A phenylalanine on a strand of Immunity protein 8, from Bacteroidota, stands out at this site: the starting nanobody reaches it with both CDR1 and CDR3, amid other aromatic rings and several acidic side chains.

The target sequence is: MEDFELWLEFENVDYSGSDVENEFCNIQVDLPDGRHYGINVWTYKFLNSAILQDEKSGNNLNGLYLPSPDLFVRELTRDCIEKVIADILRHGDIENVLNPSVIL

The starting nanobody is: EVQLVESGGRLVRTGGSLRLSCAASGFVSSISLVGWFRQAPGKEREVVAAINIITGAAWHADSVKGRFTISRDNAKNTVYLQMNSLKPEDTAVYYCAAQSLYHGSKEFFIYWGQGTQVTVSS

A model of the two together, with the target as the first chain:
């Protein structure tokens, strides 16, 4: 059942936000064979907040573009992240489904 | 690269007020979470307040809640810590620190200022 171990930033800090649908975090995934990943995760609503802020501030050509995170999810909860990582692993290696920069 | 520079620390009397500033420069669009930390002599560094400069969500440690307020002015790329009702136990070097928005990281806060001294006298 437990084919991977998750470390979730929001479980390990005091200052985590209360709006799990409008937030970002870092996570780490450890596989039984020793592979180790660091993944930057945003919620869909946080993307919209980031775009709006760039438009207001003039950053990234007034919101014309932004560098992306590694993974988007609906919400930052352990249940959601566990389901997402499990589904990714059913489709392939994490670095091939997401991107190679997540390899640690 | 992001640089953070704190300012505003000085000697104040008990019950006084002080505002600290944290000015960010460089690739400022890469940061979202900015925190104020403090370290008193002989003590471990502790976070006292944090703000998500994208969403505006703020958090304050219980030891300063009601007395300190973190805020942002994104037009100036500056985060503030308004400190009211200061006590001698608030004496410390205050640092600002920021977390990257992009790419996974093993460290929560990767950009740090050099610190500004706050001294609260009896």
């Amino acid at each position: 059942m437990e084919d991977f171990e998750l470390w979730l930033e929001f479980e390990n800090v005091d200052y985590s936000g209360s709006d799990v649908e409008n937030e970002f975090c870092n996570i780490q995934v450890d596989l039984p064979d020793g592979r180790h990943y660091g993944i930057n995760v945003w919620t869909y609503k946080f993307l919209n907040s980031a775009i709006l802020q760039d438009e207001k501030s003039g950053n990234n050509l007034n919101g014309l573009y932004l560098p992306s995170p590694d993974l988007f999810v609906r919400e930052l909860t352990r249940d959601c992240i566990e389901k997402v990582i499990a589904d990714i692993l059913r489709h392939g290696d994490i670095e091939n489904v997401l991107n190679p920069s997540v390899i640690l | 690269e992001v640089q953070l520079v704190e300012s505003g620390g000085r000697l104040v009397r008990t019950g006084g007020s002080l505002r600290l500033s944290c000015a960010a420069s460089g690739f400022v669009s890469s940061i979202s979470l900015v925190g104020w930390f403090r370290q008193a002599p002989g003590k471990e560094r502790e976070v006292v307040a944090a703000i998500n400069i994208i969403t505006g969500a703020a958090w304050h440690a219980d030891s300063v809640k009601g007395r300190f307020t973190i805020s942002r002015d994104n037009a100036k790329n500056t985060v503030y810590l308004q400190m009211n009702s200061l006590k001698p136990e608030d004496t410390a070097v205050y640092y600002c620190a920021a977390q990257s928005l992009y790419h996974g990281s093993k460290e929560f806060f990767i950009y740090w200022g050099q610190g500004t001294q706050v001294t609260v006298s009896s």

All structures and outcomes here are computed, and none has been checked by experiment. Numbering runs sequentially along each chain and follows no antibody scheme.

That phenylalanine is the target's Phe24, and the site's other aromatics are Trp7, Tyr15, Trp42 and Phe46. Each round edits the best design so far, called the parent, and is judged against it.

Round 1 makes S32L in CDR1, where the serine rests against the target's Phe24. The result is a far better predicted binder and becomes the parent. Leu32 covers target Phe24, Trp42 and Phe46, and replacing a hydroxyl with hydrocarbon probably suits this aromatic patch. CDR3 shifts too: binder Leu101 loses Phe24 and its backbone hydrogen bonds to target Asn40 and Trp42, while binder His103 gains a bond to target Asp70.

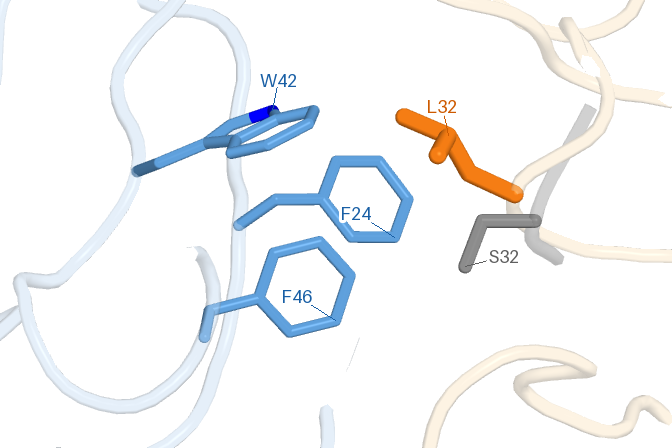
S32L beside target Phe24, Trp42 and Phe46, with the old side chain gray, the new one orange and target residues blue. Each close-up shows one of several predicted models, with close polar atoms joined by dashes; the text counts only contacts that most of the models share.

Round 2 tries N52T in CDR2, replacing an asparagine that hydrogen-bonds to target Glu23. The edit is predicted to be deleterious. Threonine touches target Phe46 but makes no bond to Glu23, and the nonpolar contact apparently does not repay that loss.

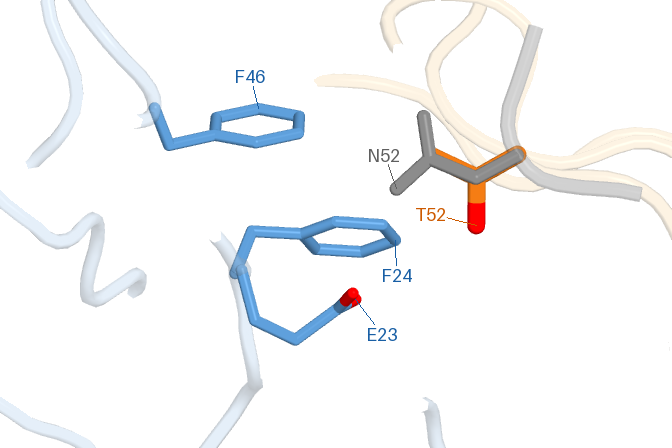
N52T with target Glu23, Phe24 and Phe46.

In round 3, L33I changes a CDR1 leucine lying against target Tyr15 and Phe24. The modelled interface deteriorates sharply. Isoleucine keeps only Phe24, and the hydrogen bond from binder Asn74 to target Gln53 also disappears. Branching next to the backbone may leave it the wrong shape to span both rings.

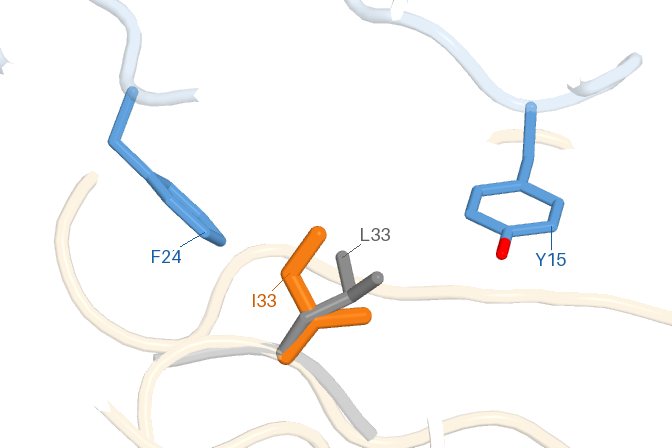
L33I with target Tyr15 and Phe24.

Round 4 is Q99D in CDR3, where glutamine hydrogen-bonds to target Glu9 and leans on Phe24. This variant is predicted to bind more weakly. Aspartate gives up both interactions and puts a negative charge near Glu9, so repulsion likely takes the place of a bond.

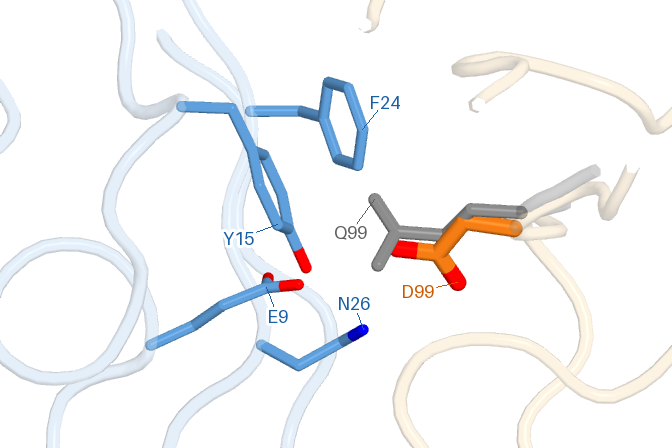
Q99D among target Glu9, Tyr15, Phe24 and Asn26.

Round 5 brings A50I to a CDR2 alanine that touches target Tyr15. The outcome is a predicted loss. Isoleucine meets the same ring and finds no new partner. The space may suit only a small side chain, though the contacts show no clear cause.

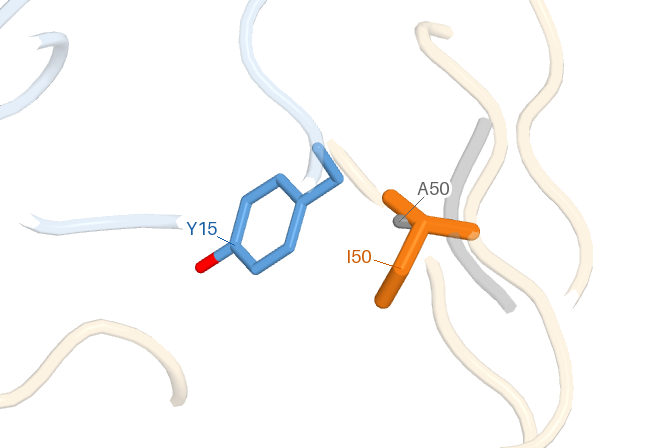
A50I next to target Tyr15.

Round 6 applies I54V in CDR2, where isoleucine lies along the target's helix at Phe46, Ser49 and Ala50. It is predicted to be neutral, and the parent stays. Valine reaches the same residues, suggesting that the extra carbon adds little.

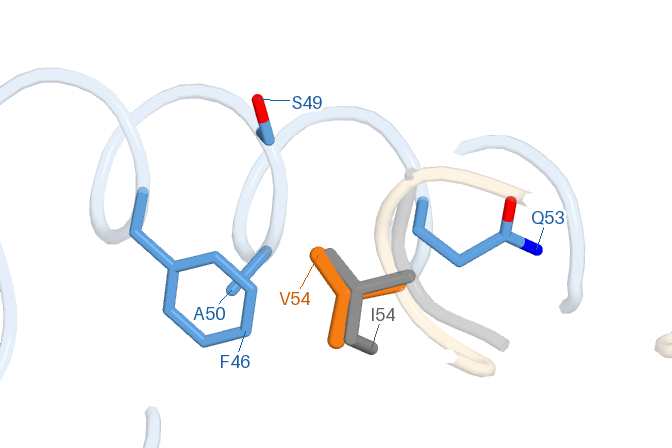
I54V with target Phe46, Ser49, Ala50 and Gln53.

In round 7, Y102N replaces a CDR3 tyrosine whose backbone hydrogen-bonds to target Asn40. Predicted binding is about the same, so tyrosine is retained. Asparagine only grazes target Asn26 and Asn40, but other loop residues pick up target Gln28, Trp7 and Val13, which may compensate.

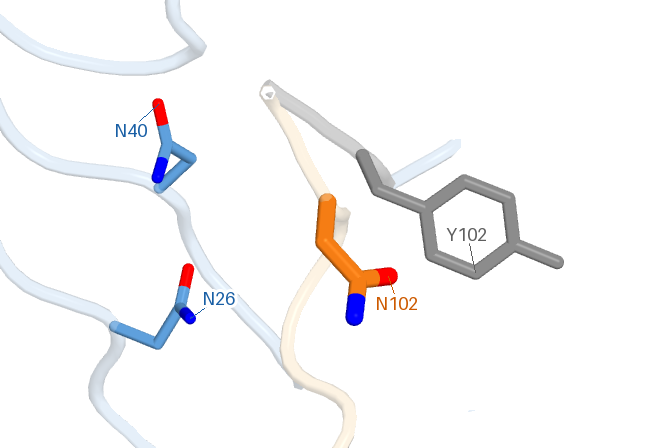
Y102N near target Asn26 and Asn40.

Round 8 combines L33R/G104K. The CDR1 leucine contacts target Tyr15 and Phe24, while the CDR3 glycine just brushes target Gly38, Ser101 and Leu104. The pair is predicted to be beneficial and is carried forward. Arg33 keeps both rings and adds a salt bridge to target Glu23. Lys104 forms a salt bridge with target Asp70, which binder His103 releases. It also lies against target Gly38 and Asn40 and hydrogen-bonds to Ser101 and, through its backbone, Gln28. Both edits plausibly exploit the site's acidic residues, but neither can be credited alone.

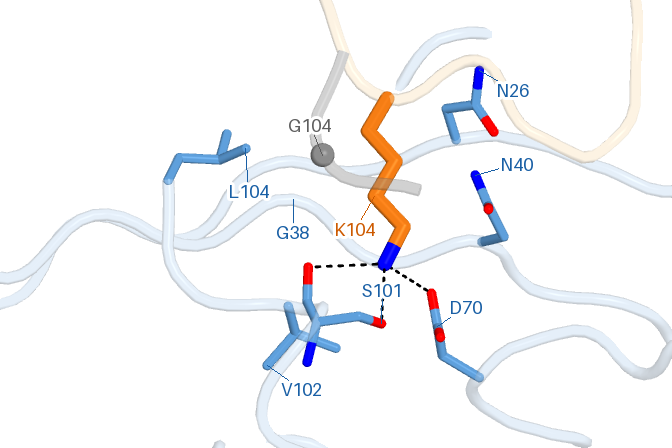
G104K with target residues including Gly38, Asn40, Asp70 and Ser101.

Round 9 tests W59Y in CDR2. The tryptophan sits against target Asp14 and Tyr15 and hydrogen-bonds to the Asp14 backbone. The modelled interface neither improves nor deteriorates appreciably, and tryptophan stays. Tyrosine preserves the packing without the bond, so the aromatic surface seems to be what matters.

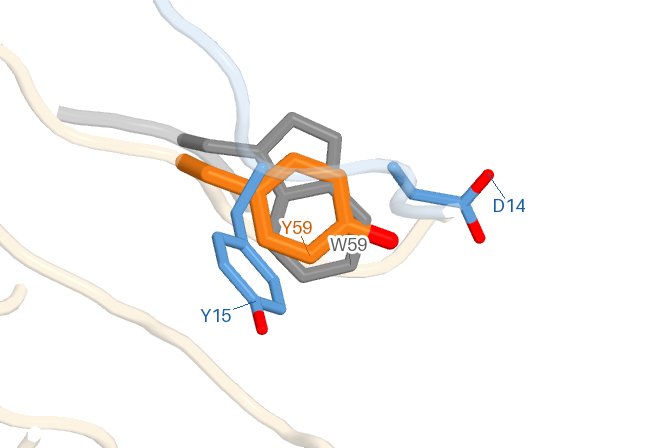
W59Y beside target Asp14 and Tyr15.

Round 10 makes K106R at a CDR3 lysine running alongside target Trp7 and Gln28. The prediction is neutral, leaving the parent unchanged. Arginine holds both contacts and adds a hydrogen bond to Gln28, perhaps worth little because water can serve the same groups.

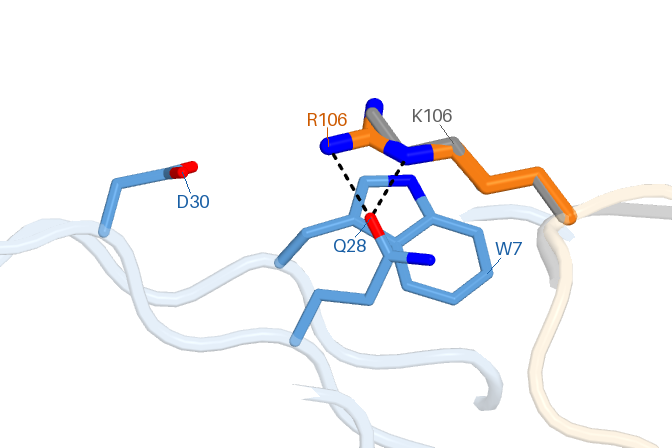
K106R with target Trp7, Gln28 and Asp30.

In round 11, R33W replaces the CDR1 arginine that touches target Tyr15 and Phe24 and pairs with Glu23. This gives a poorer predicted binder. Tryptophan contacts target Tyr15 and Ser16, abandoning Phe24 and the salt bridge. Taken with L33I, this suggests that position 33 needs to reach both rings, as leucine and arginine do.

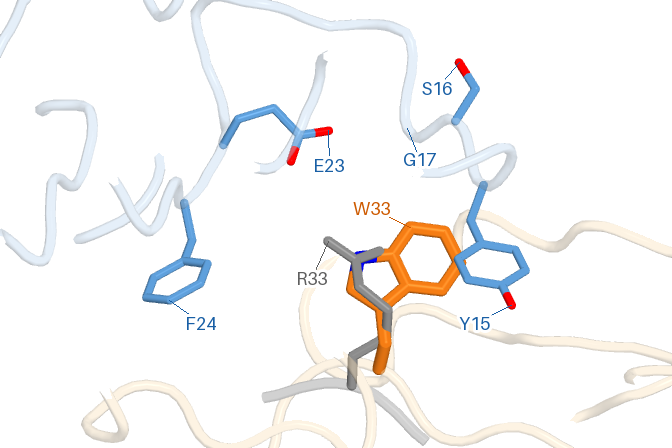
R33W among target Tyr15, Ser16, Gly17, Glu23 and Phe24.

Round 12 introduces T55F in CDR2, where threonine rests on target Phe46. A large predicted loss follows. Phenylalanine keeps Phe46 and adds target Asn22 and Ser49, so the contacts alone do not explain the result. Crowding by the bulky ring is one possibility.

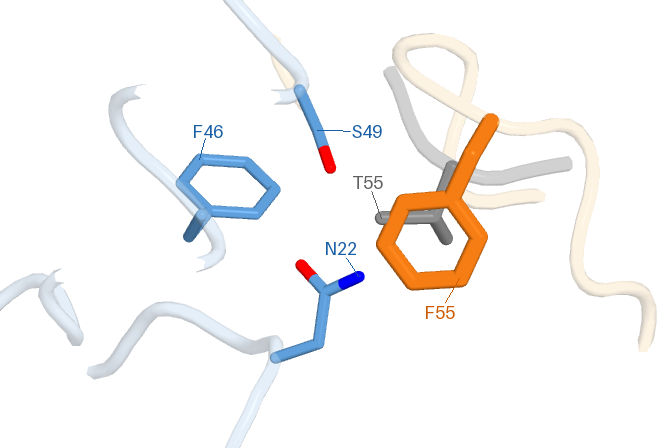
T55F with target Asn22, Phe46 and Ser49.

Round 13 is S29A in CDR1, at a serine that touches target Asn59 and hydrogen-bonds to Asn60. Predicted binding hardly moves, and serine is kept. Alanine retains the Asn59 contact without the bond, which therefore looks dispensable.

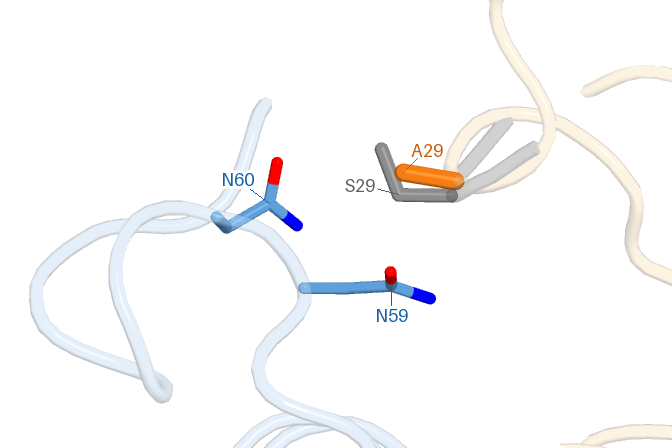
S29A beside target Asn59 and Asn60.

Round 14 pairs L32N/F108L. In the parent, Leu32 covers target Phe24, Trp42 and Phe46, and Phe108 in CDR3 meets target Trp7, Glu9 and Val13. The variant is predicted to bind more weakly. Asn32 keeps only Phe24, and Leu108 only Glu9. A polar amide at the aromatic patch, the missing ring, or both could be responsible.

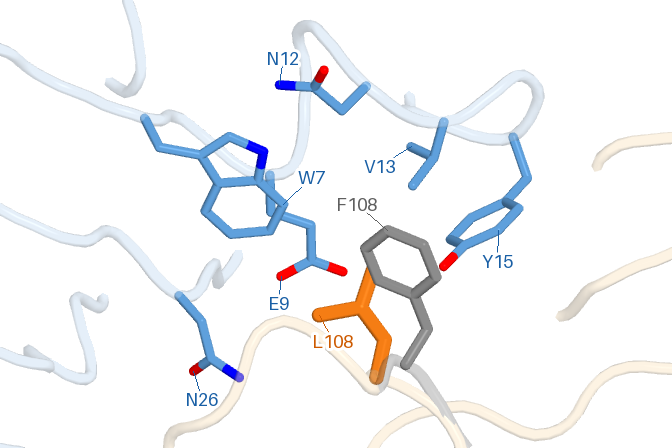
F108L with target residues including Trp7, Glu9 and Val13.

Round 15 makes L32G, removing that same CDR1 leucine from target Phe24, Trp42 and Phe46. The design is predicted to bind more tightly and becomes the parent. Glycine scarcely reaches Phe24, but binder Leu101 moves onto Phe24 and Phe46 and regains its backbone bond to Trp42. It seems that either leucine can cover the patch. Leu101 also sat there alongside the original serine, so the advantage that glycine and leucine share may be the lack of a polar side chain.

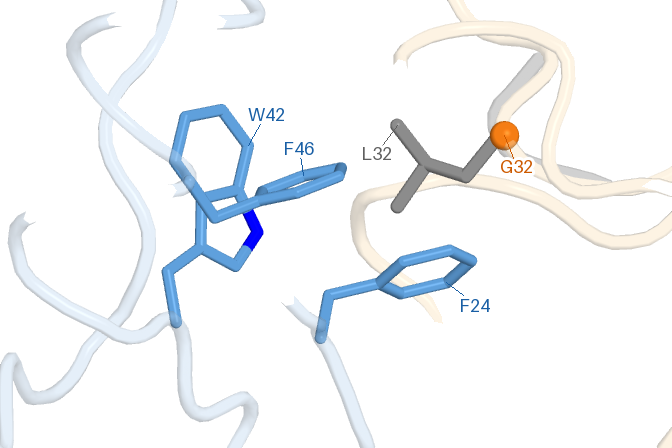
L32G with target Phe24, Trp42 and Phe46.

In round 16, N52H/F109V alters the CDR2 asparagine bonded to target Glu23 and a CDR3 phenylalanine lying on target Tyr15. The result is a much poorer predicted binder. Histidine keeps the bond and adds target Phe24 and Phe46, while valine makes no lasting contact. Binder Thr55 loses Phe46, and binder Asn74 loses target Gln53. Histidine may displace its neighbours, or uncovering Tyr15 may be costly, but the effects cannot be separated.

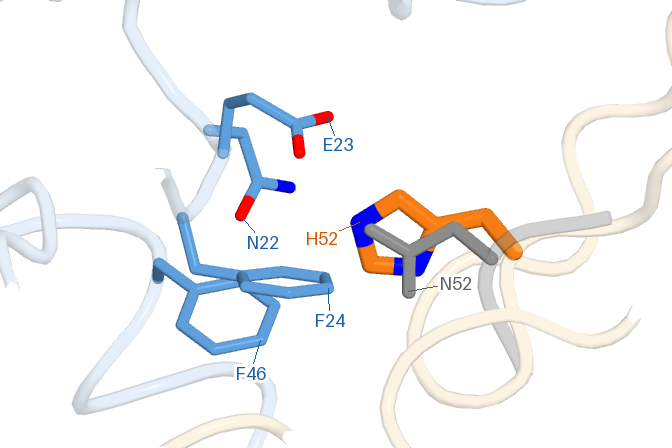
N52H among target Asn22, Glu23, Phe24 and Phe46.

Round 17 tries L101M in CDR3. The leucine nestles against target Phe24, Trp42 and Phe46, with backbone bonds to Asn40 and Trp42. The edit is predicted to be neutral and is not adopted. Methionine reproduces all these interactions, presumably because it is similarly sized and also nonpolar.

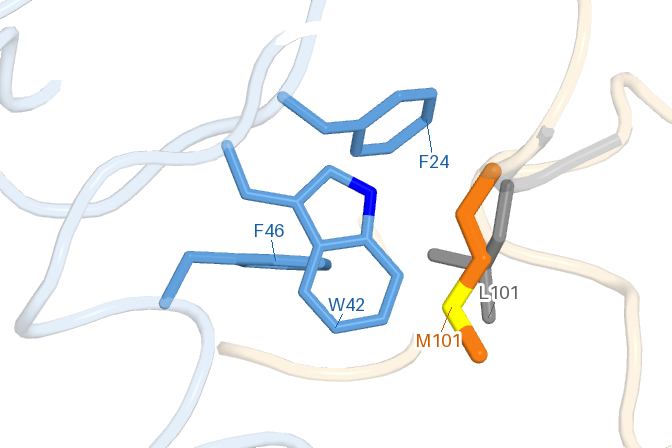
L101M with target Phe24, Trp42 and Phe46.

Round 18 makes I54K at the CDR2 isoleucine, which now contacts target Phe46, Ser49, Ala50 and Gln53. There is no clear predicted gain or loss, so isoleucine remains. Lysine loses Ser49, keeps the rest and forms a salt bridge with target Asp54. Its aliphatic stem probably stands in for isoleucine, while the charge pair may only offset the cost of shedding water.

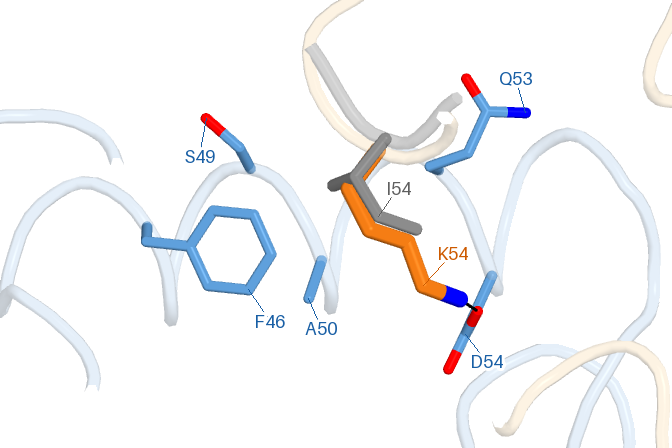
I54K with target Phe46, Ser49, Ala50, Gln53 and Asp54.

The best design overall comes from round 15 and carries S32G/L33R/G104K relative to the start. It is a far better predicted binder than the starting nanobody, and its interface is modelled with confidence.

Its sequence is: EVQLVESGGRLVRTGGSLRLSCAASGFVSSIGRVGWFRQAPGKEREVVAAINIITGAAWHADSVKGRFTISRDNAKNTVYLQMNSLKPEDTAVYYCAAQSLYHKSKEFFIYWGQGTQVTVSS

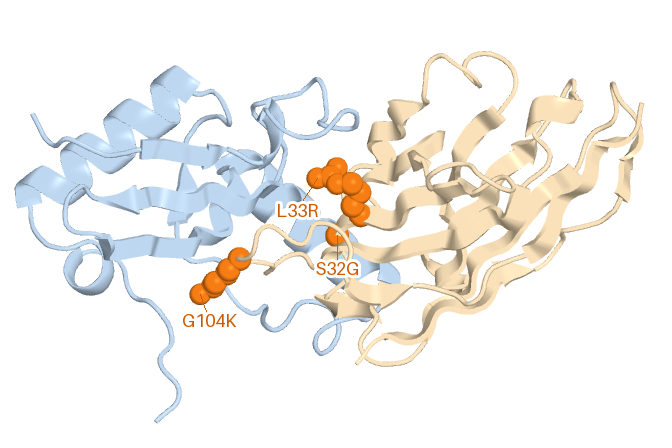
The final complex, with the target pale blue, the binder pale orange and side chains that differ from the start as orange spheres.

For this target, the predictions favor nonpolar cover over Phe24, Trp42 and Phe46. Leucine or methionine at binder position 101 provides it, ideally with glycine at 32, where leucine is the next choice. They also favor binder Arg33 and Lys104, tested as a pair, opposite target Glu23 and Asp70, with position 33 spanning target Tyr15 and Phe24. The neutral amides of binder Asn52 and Gln99 suit target Glu23 and Glu9. The best model also keeps aromatic rings at binder positions 59, 108 and 109, although the latter two are never edited alone, and bonds its CDR3 backbone to the target's strands.

Binder positions 29, 54, 102 and 106 tolerate the alternatives tried. The predictions argue against an acid at 99, extra bulk at 50 or 55, isoleucine or tryptophan at 33, threonine at 52 and, more tentatively, a polar side chain at 32.